Scientist: The target is the conjugative transfer protein TrbG from Vibrio, possibly a single domain of it: MNSLYERQETEKEAKQISDGLSIDDLNFEYEVEGNTHFTPVRVYNNSKKTILEMPRSVETNKLPSLLVINAGQRELINYRFRNGKFIVDGLPDHIALLLGTEDHQQTVLIKRKEGE

The starting antibody Fv is: VH: EVQLQQSGPELVQPGASVKISCKTSGYALYGLADHWVKQSHGKSLEWIGGIIGFDDVKSYKQSFKDKATLTVDKSSSTAYMELNSLTSEDSAVYYCATLNTEYWGQGTLVTVSA VL: DILLTQSPAILSVSPGERVSFSCRASQSIDESLHWFQQRINGSPRLLIEYASTLLSGIPSRFSGSGSGTDFTLTINSVESEDIADYYCQQDNPNHITFGSGTKLEIK

Co-folded model of the target and the binder:
Amino acid sequence: MNSLYERQETEKEAKQISDGLSIDDLNFEYEVEGNTHFTPVRVYNNSKKTILEMPRSVETNKLPSLLVINAGQRELINYRFRNGKFIVDGLPDHIALLLGTEDHQQTVLIKRKEGE
Amino acid sequence: EVQLQQSGPELVQPGASVKISCKTSGYALYGLADHWVKQSHGKSLEWIGGIIGFDDVKSYKQSFKDKATLTVDKSSSTAYMELNSLTSEDSAVYYCATLNTEYWGQGTLVTVSA
Amino acid sequence: DILLTQSPAILSVSPGERVSFSCRASQSIDESLHWFQQRINGSPRLLIEYASTLLSGIPSRFSGSGSGTDFTLTINSVESEDIADYYCQQDNPNHITFGSGTKLEIK
Repeated sequence: MNSLYERQETEKEAKQISDGLSIDDLNFEYEVEGNTHFTPVRVYNNSKKTILEMPRSVETNKLPSLLVINAGQRELINYRFRNGKFIVDGLPDHIALLLGTEDHQQTVLIKRKEGE
Repeated sequence: EVQLQQSGPELVQPGASVKISCKTSGYALYGLADHWVKQSHGKSLEWIGGIIGFDDVKSYKQSFKDKATLTVDKSSSTAYMELNSLTSEDSAVYYCATLNTEYWGQGTLVTVSA
Repeated sequence: DILLTQSPAILSVSPGERVSFSCRASQSIDESLHWFQQRINGSPRLLIEYASTLLSGIPSRFSGSGSGTDFTLTINSVESEDIADYYCQQDNPNHITFGSGTKLEIK
């Protein structure tokens, strides 16, 4: 499907909300694994920061916790949440979103594609 | 609104331990993840560490690795910081804050008496 | 560790004056520099994130600029309620550091 038009709309939206951030040269090469009410609608970076656009359902539900996996190690990373988007400094290879209890944990995994 | 409520002031003896609580309430859930900050005499802010209690991921400033222990009680949305082996240098106000540092607790004064 | 150096330690100005606060990082942190206000007996209050983005509810007289290593917080026309300490903060992925702060006084 879809597409070039959908990418163009996403790029316009990223531009409109990225005050104070560079939005040139957006990269959308991510794989998202997980089917939850908090699965990101779009994931992209501007070569410095990673943006996770969240679905509207997070407005009426709990916001997931975000952690980064670098070289197989889980790391706490500071991030901002504004206007329905997570803003993460850097370009981590793997991001995990976690919600729930130990017995009923939901997970979304976000992986930067190994392009070539 | 998001609110972080910390436990009250502590007056303790050298060598003792203290455990400070930070309870998060309100809309949107930062209660599973917090940063902890020390403010020493003279107004400097110093990061102690942070925790994501959902997956028990912690990070500490090197100088606090043997001083502070961060935990979270997920059922009550309460974060804790325990400070051990207290000395006068540990007398300070201690804050909890959300990971985006937008919301801060009111601070907990710890005084270590000689 | 990234060191944040704030200067000067104290700024004394008259009401209505323009004032600027300086923060210098020991290495490039791109735009990942945030500014806080702390009034006496108060908790830190986030004013600006990512060098220049003003948080909701912060008066428009506050602004921020810079990238890399040199950053500036500016109050266009100082009001008496702006008397406070001001801190910069960076959040390198694994480490948060704060500057030593600049105290704003009214002459």

Where do they meet?

Colleague: All structures and binding effects here are model predictions, not experimental findings. Numbering is sequential along each chain; antibody residues are marked heavy or light, and the rest are the target's.

Heavy CDR2 covers a hydrophobic patch around target Leu67, Leu76 and Leu98. Heavy CDR3 and the light chain face a polar region, with basic Lys49, Arg80 and Arg82 alongside Asn78 and acidic Asp89.

Scientist: That design is our baseline. What does light Q89I/D91Q/P93V do?

Colleague: The predicted effect is strongly negative. Light Asp91 gives up its salt bridge to target Arg80, while the other replaced residues had only marginal contacts. The variant cannot be placed reliably, so the cause stays open.

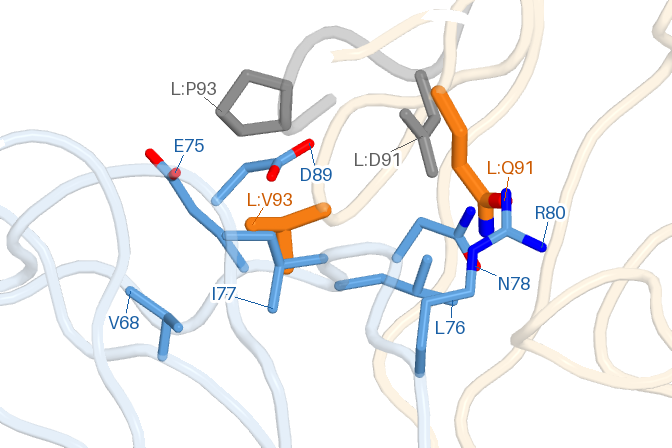
Light P93V/D91Q overlaid on the earlier pose near Asn78, Arg80 and Asp89, with old side chains gray, new ones orange and target residues blue. In every panel, a dashed line is a polar contact in that particular model; a bond that most other predictions lack is treated as absent in the text.

Scientist: And light L55Q/D91H?

Colleague: Predicted binding is much weaker, with no dependable pose. Light Leu55 only grazes target Arg82 in the baseline, so I suspect histidine fits poorly between Asn78, Arg80 and Asp89.

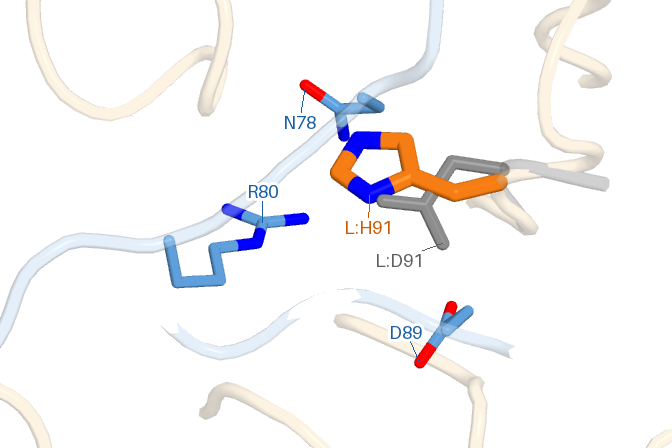
Light D91H overlaid on the earlier pose near target Asn78, Arg80 and Asp89.

Scientist: What about heavy L29V with light T53I?

Colleague: It is predicted to bind worse. The original residues merely brush target Leu63 and Gly20, respectively, and the new placement is uncertain, so contacts don't explain this.

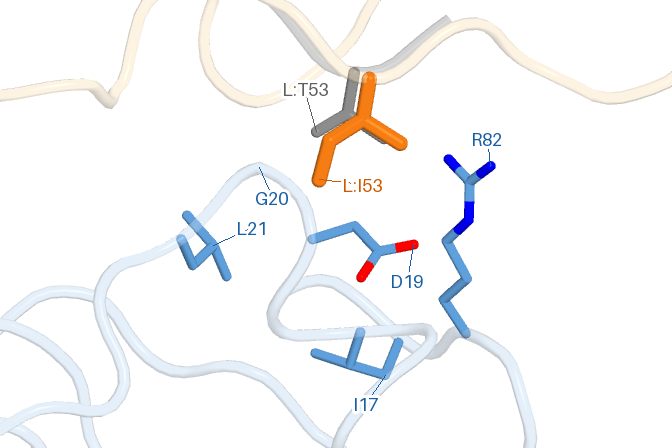
Light T53I near target Asp19, Gly20 and Leu21.

Scientist: Heavy V57I with light Y50N?

Colleague: That is predicted to destabilize the complex greatly. In the baseline, heavy Val57 rests against target Arg74, Glu75 and Leu76, and light Tyr50 against Lys49, Arg80 and Ile87. Asparagine probably cannot replace the ring's broad surface, though there is no trustworthy structure to check.

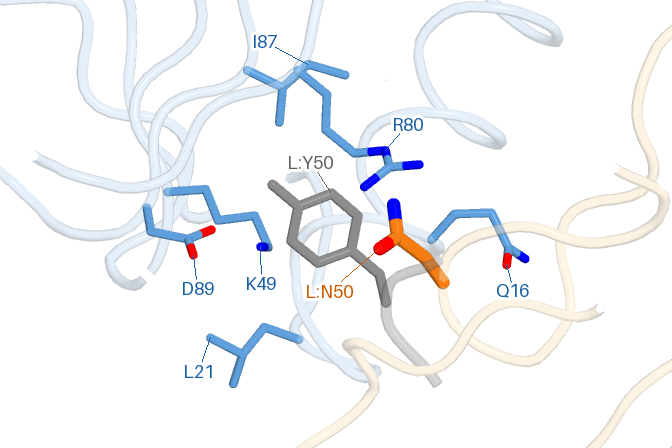
Light Y50N near target Lys49, Arg80 and Ile87.

Scientist: How does heavy Y27E/N100S with light H34F fare?

Colleague: It is predicted to be very damaging, and its pose is unresolved. Heavy Tyr27 originally hydrogen-bonds to the target's Glu59 backbone, while heavy Asn100 and light His34 both hold Arg80. Phenylalanine cannot supply histidine's hydrogen bond, which may contribute.

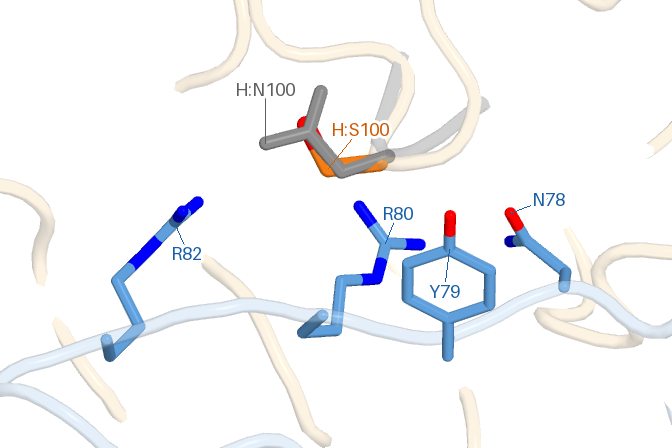
Heavy N100S overlaid on the earlier pose near target Tyr79, Arg80 and Arg82.

Scientist: The next step is heavy I52N/K58T with light D91S.

Colleague: Predicted binding is much stronger, and this becomes the baseline. Light Ser91 gives up the Arg80 salt bridge but hydrogen-bonds to target Asp89, plausibly relieving repulsion between neighboring acids. Heavy Asn52 trades packing against Leu67 and Leu76 for a hydrogen bond to the Leu66 backbone. Heavy position 58 has no lasting contact either way. No substitution can take sole credit.

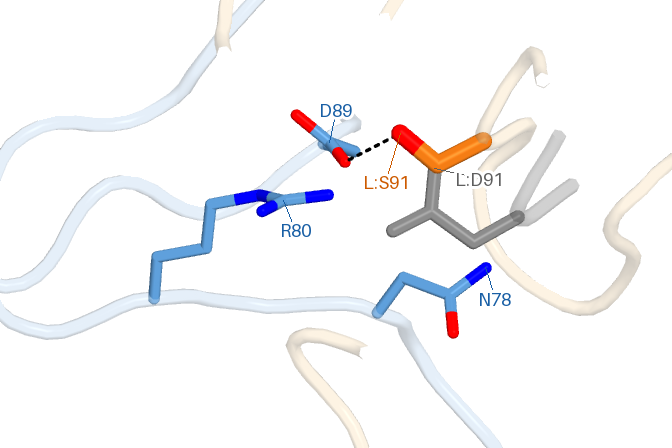
Light D91S near target Asn78, Arg80 and Asp89.

Scientist: From there, heavy F54L with light D30R/N94Y?

Colleague: The predicted effect is negative. Heavy Leu54 keeps target Ser65 but loses the ring's reach to Leu67 and Leu98. Light Arg30 still meets Lys48, now with a like charge. These costs may outweigh light Tyr94's new contact with Ile77.

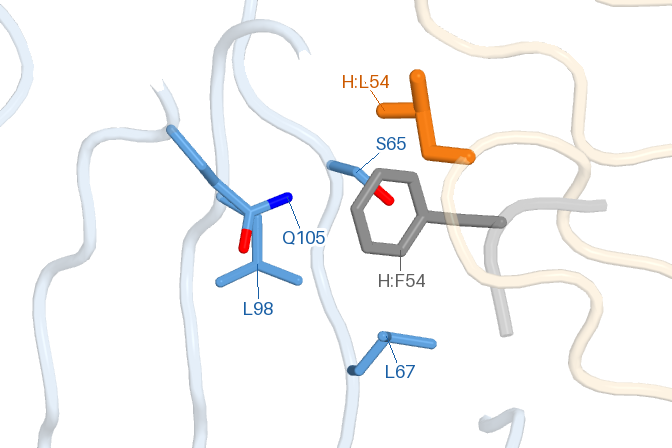
Heavy F54L near target Ser65, Leu67 and Leu98.

Scientist: Heavy T101E with light P93L?

Colleague: It is predicted to bind worse. Heavy Glu101 gains a salt bridge to target Arg80. However, light Pro93 had nestled against Ile77 and Asp89 with a backbone hydrogen bond to Asn78, and leucine keeps none of this. Light His95 also lets go of Asn78, suggesting that proline helps shape the loop.

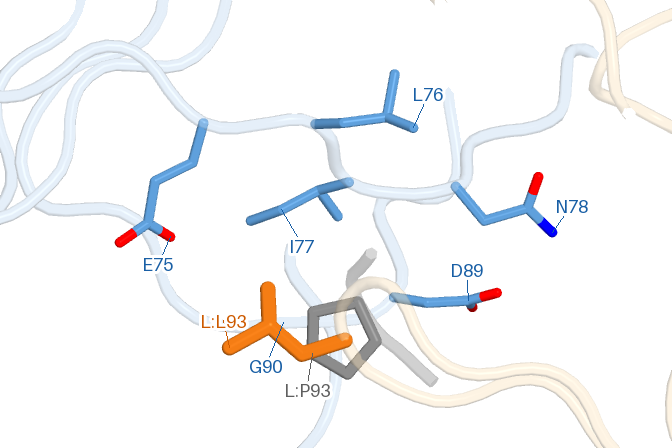
Light P93L near target Ile77, Asn78 and Asp89.

Scientist: What about light D30I/P93Y?

Colleague: Predicted binding is weaker. Light Tyr93 adds hydrogen bonds to target Asn70 and Glu75, and light Ile30 still touches Lys48. But light Ser32 loses its bond to Lys49, and light His95 its bond to Asn78. Those losses, or the missing negative charge, may outweigh the gains.

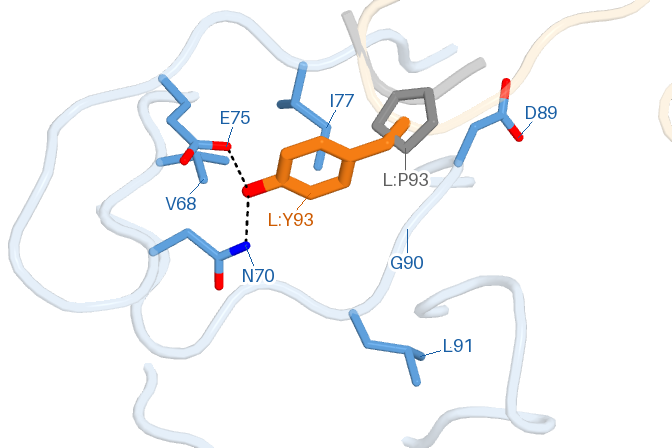
Light P93Y near target Asn70, Glu75 and Ile77.

Scientist: And heavy D55L/V57L with light S91R?

Colleague: This is predicted to be severely damaging. No reliable arrangement emerges, but replacing the small serine beside target Asp89 with arginine could crowd the site and repel Arg80. The heavy substitutions may also disturb contacts around Arg74.

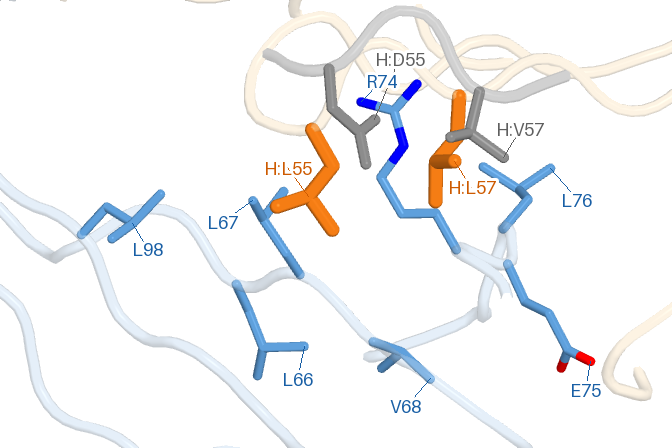
Heavy V57L/D55L overlaid on the earlier pose near target Leu67, Arg74 and Leu76.

Scientist: Heavy L99T with light I96L?

Colleague: The pair is predicted to be tolerated, with essentially no change, so the baseline stays. Heavy Thr99 keeps target Tyr79 while losing Asn78, and light position 96 only skims Asn78 before and after. Both seem to allow some variation.

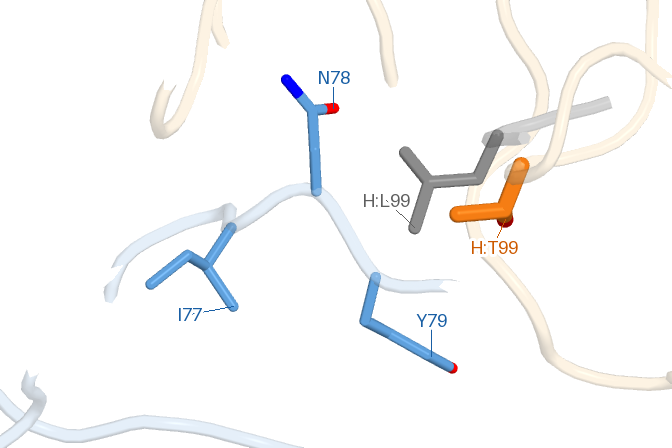
Heavy L99T near target Ile77, Asn78 and Tyr79.

Scientist: Heavy V57I with light D30G?

Colleague: It is predicted to bind far worse. Heavy Ile57 keeps valine's partners, but heavy Asp55 loses its backbone bond to target Arg74, and light Gly30 nearly loses Lys48. Glycine also removes a charge and may loosen the loop, though the contacts hardly explain so large a drop.

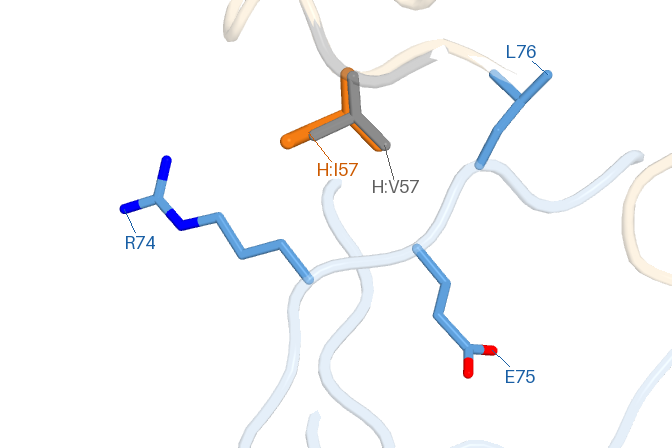
Heavy V57I near target Arg74, Glu75 and Leu76.

Scientist: What happens with heavy D55W and light D30E/Y50V?

Colleague: They are predicted to destabilize the complex. Heavy Trp55 spreads over target Leu66, Leu67, Ala96 and Leu98, but light Glu30 leaves Lys48, and light Val50 gives up tyrosine's contacts with Arg80, Ile87 and Asp89. The light-chain losses could be masking a useful heavy-chain change.

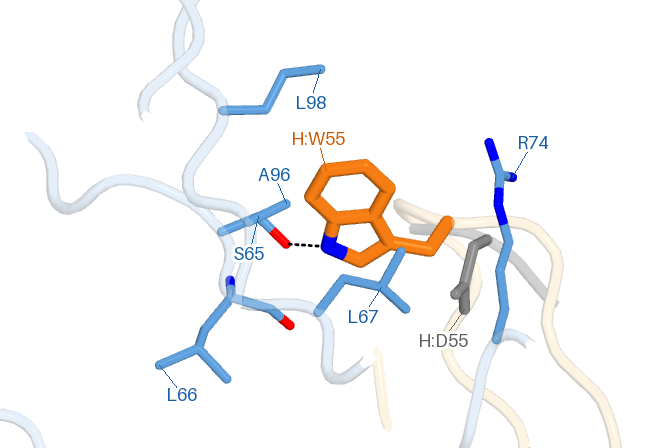
Heavy D55W near target Leu66, Leu67, Ala96 and Leu98.

Scientist: Heavy D55Y with light E31D?

Colleague: The predicted effect is positive, giving a new baseline. Heavy Tyr55 loses the backbone bond to target Arg74 but lies against Ser65, Leu67 and Leu98 and hydrogen-bonds to the Leu99 and Gly100 backbone. A ring with a polar tip seems suited to this patch. Light Asp31 forms a salt bridge to Lys49, which glutamate scarcely touched, and light Asp30 joins it. Either substitution could drive the gain.

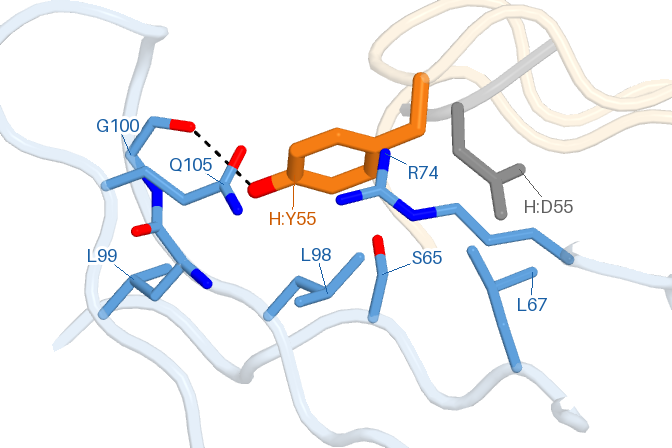
Heavy D55Y, with the old binder overlaid on the new pose, near target Leu67, Leu98, Leu99 and Gly100.

Scientist: And heavy N52D/E102D?

Colleague: This step is predicted to be advantageous and is carried forward. Heavy Asp52 keeps asparagine's current hydrogen bond to target Ser65 and adds contact with Leu67. Heavy Asp102 preserves the Arg82 salt bridge. Its shorter reach may help reseat the loop, since heavy Asn100 now engages Arg82 and the Phe81 backbone, although heavy Tyr30 loses its contacts nearby.

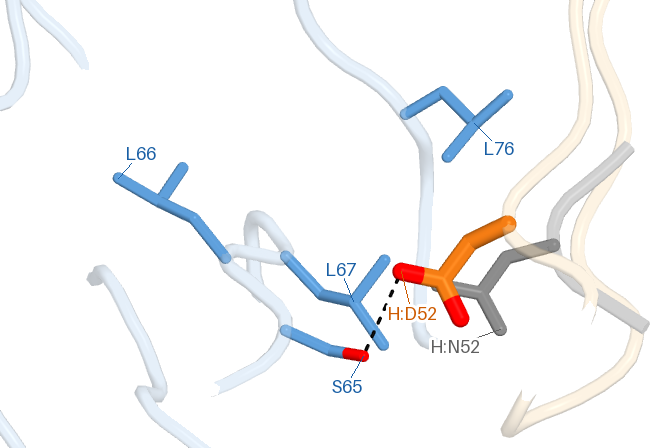
Heavy N52D near target Ser65, Leu66 and Leu67.

Scientist: Heavy D52S/Y55E with light S91F?

Colleague: Predicted binding is far weaker, and the antibody shifts. Heavy Ser52 loses the bond to target Ser65, heavy Glu55 exchanges the Leu99 and Gly100 bonds for an Arg74 salt bridge, and light Phe91 loses the Asp89 bond. The new charge pair apparently cannot compensate.

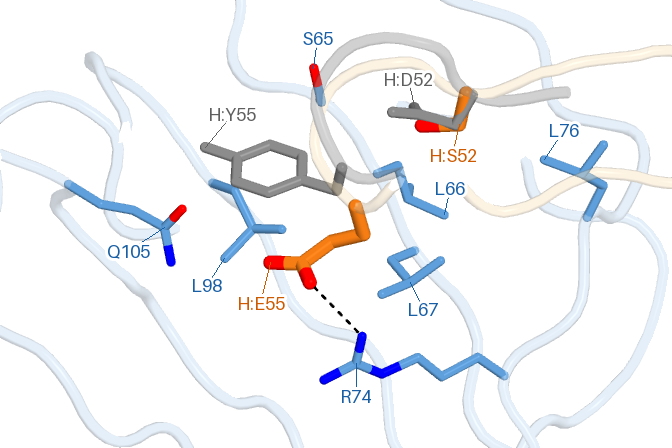
Heavy Y55E/D52S near target Ser65, Arg74 and Leu98.

Scientist: Which design comes out best overall?

Colleague: The one carrying heavy I52D/D55Y/K58T/E102D and light E31D/D91S. It has a confidently modelled interface and is predicted to bind far better than the start: VH: EVQLQQSGPELVQPGASVKISCKTSGYALYGLADHWVKQSHGKSLEWIGGIDGFYDVTSYKQSFKDKATLTVDKSSSTAYMELNSLTSEDSAVYYCATLNTDYWGQGTLVTVSA VL: DILLTQSPAILSVSPGERVSFSCRASQSIDDSLHWFQQRINGSPRLLIEYASTLLSGIPSRFSGSGSGTDFTLTINSVESEDIADYYCQQSNPNHITFGSGTKLEIK

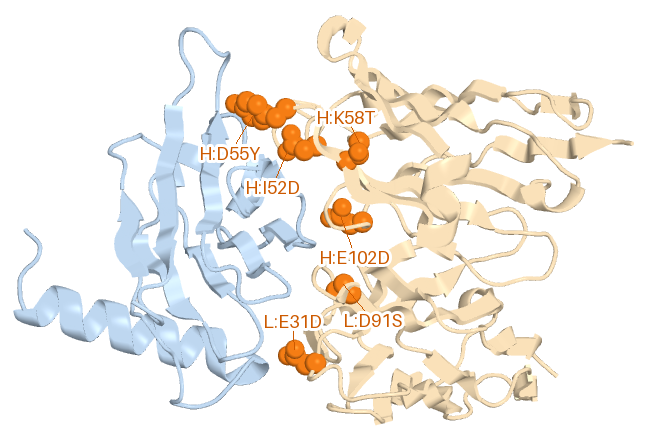
The whole final complex, with the target pale blue, the binder pale orange and side chains that differ from the start as orange spheres.

Scientist: So what does this target want from a binder?

Colleague: At the target's leucine-rich patch, the predictions favor tyrosine at heavy 55 for packing and backbone hydrogen bonds, compact valine at heavy 57, and aspartate at heavy 52 to meet Ser65.

At the basic surface, they favor well-placed acids: light Asp30 and light Asp31 for Lys49, light Glu49 for Arg80 and Arg82, and heavy Asp102 for Arg82. Light Tyr50, light His34 and heavy Asn100 surround Arg80. Near Asn78 and Asp89, they favor small, neutral serine at light 91 and proline at light 93.

They disfavor designs with an acid or a bulky residue at light 91, a larger residue at heavy 57, or a replacement for light Asp30, light Tyr50 or light Pro93. Because the substitutions come in groups, each of these preferences is an inference. Throughout, the predictions tend to favor new contacts when the network around target Lys49, Asn78 and Arg80 largely survives.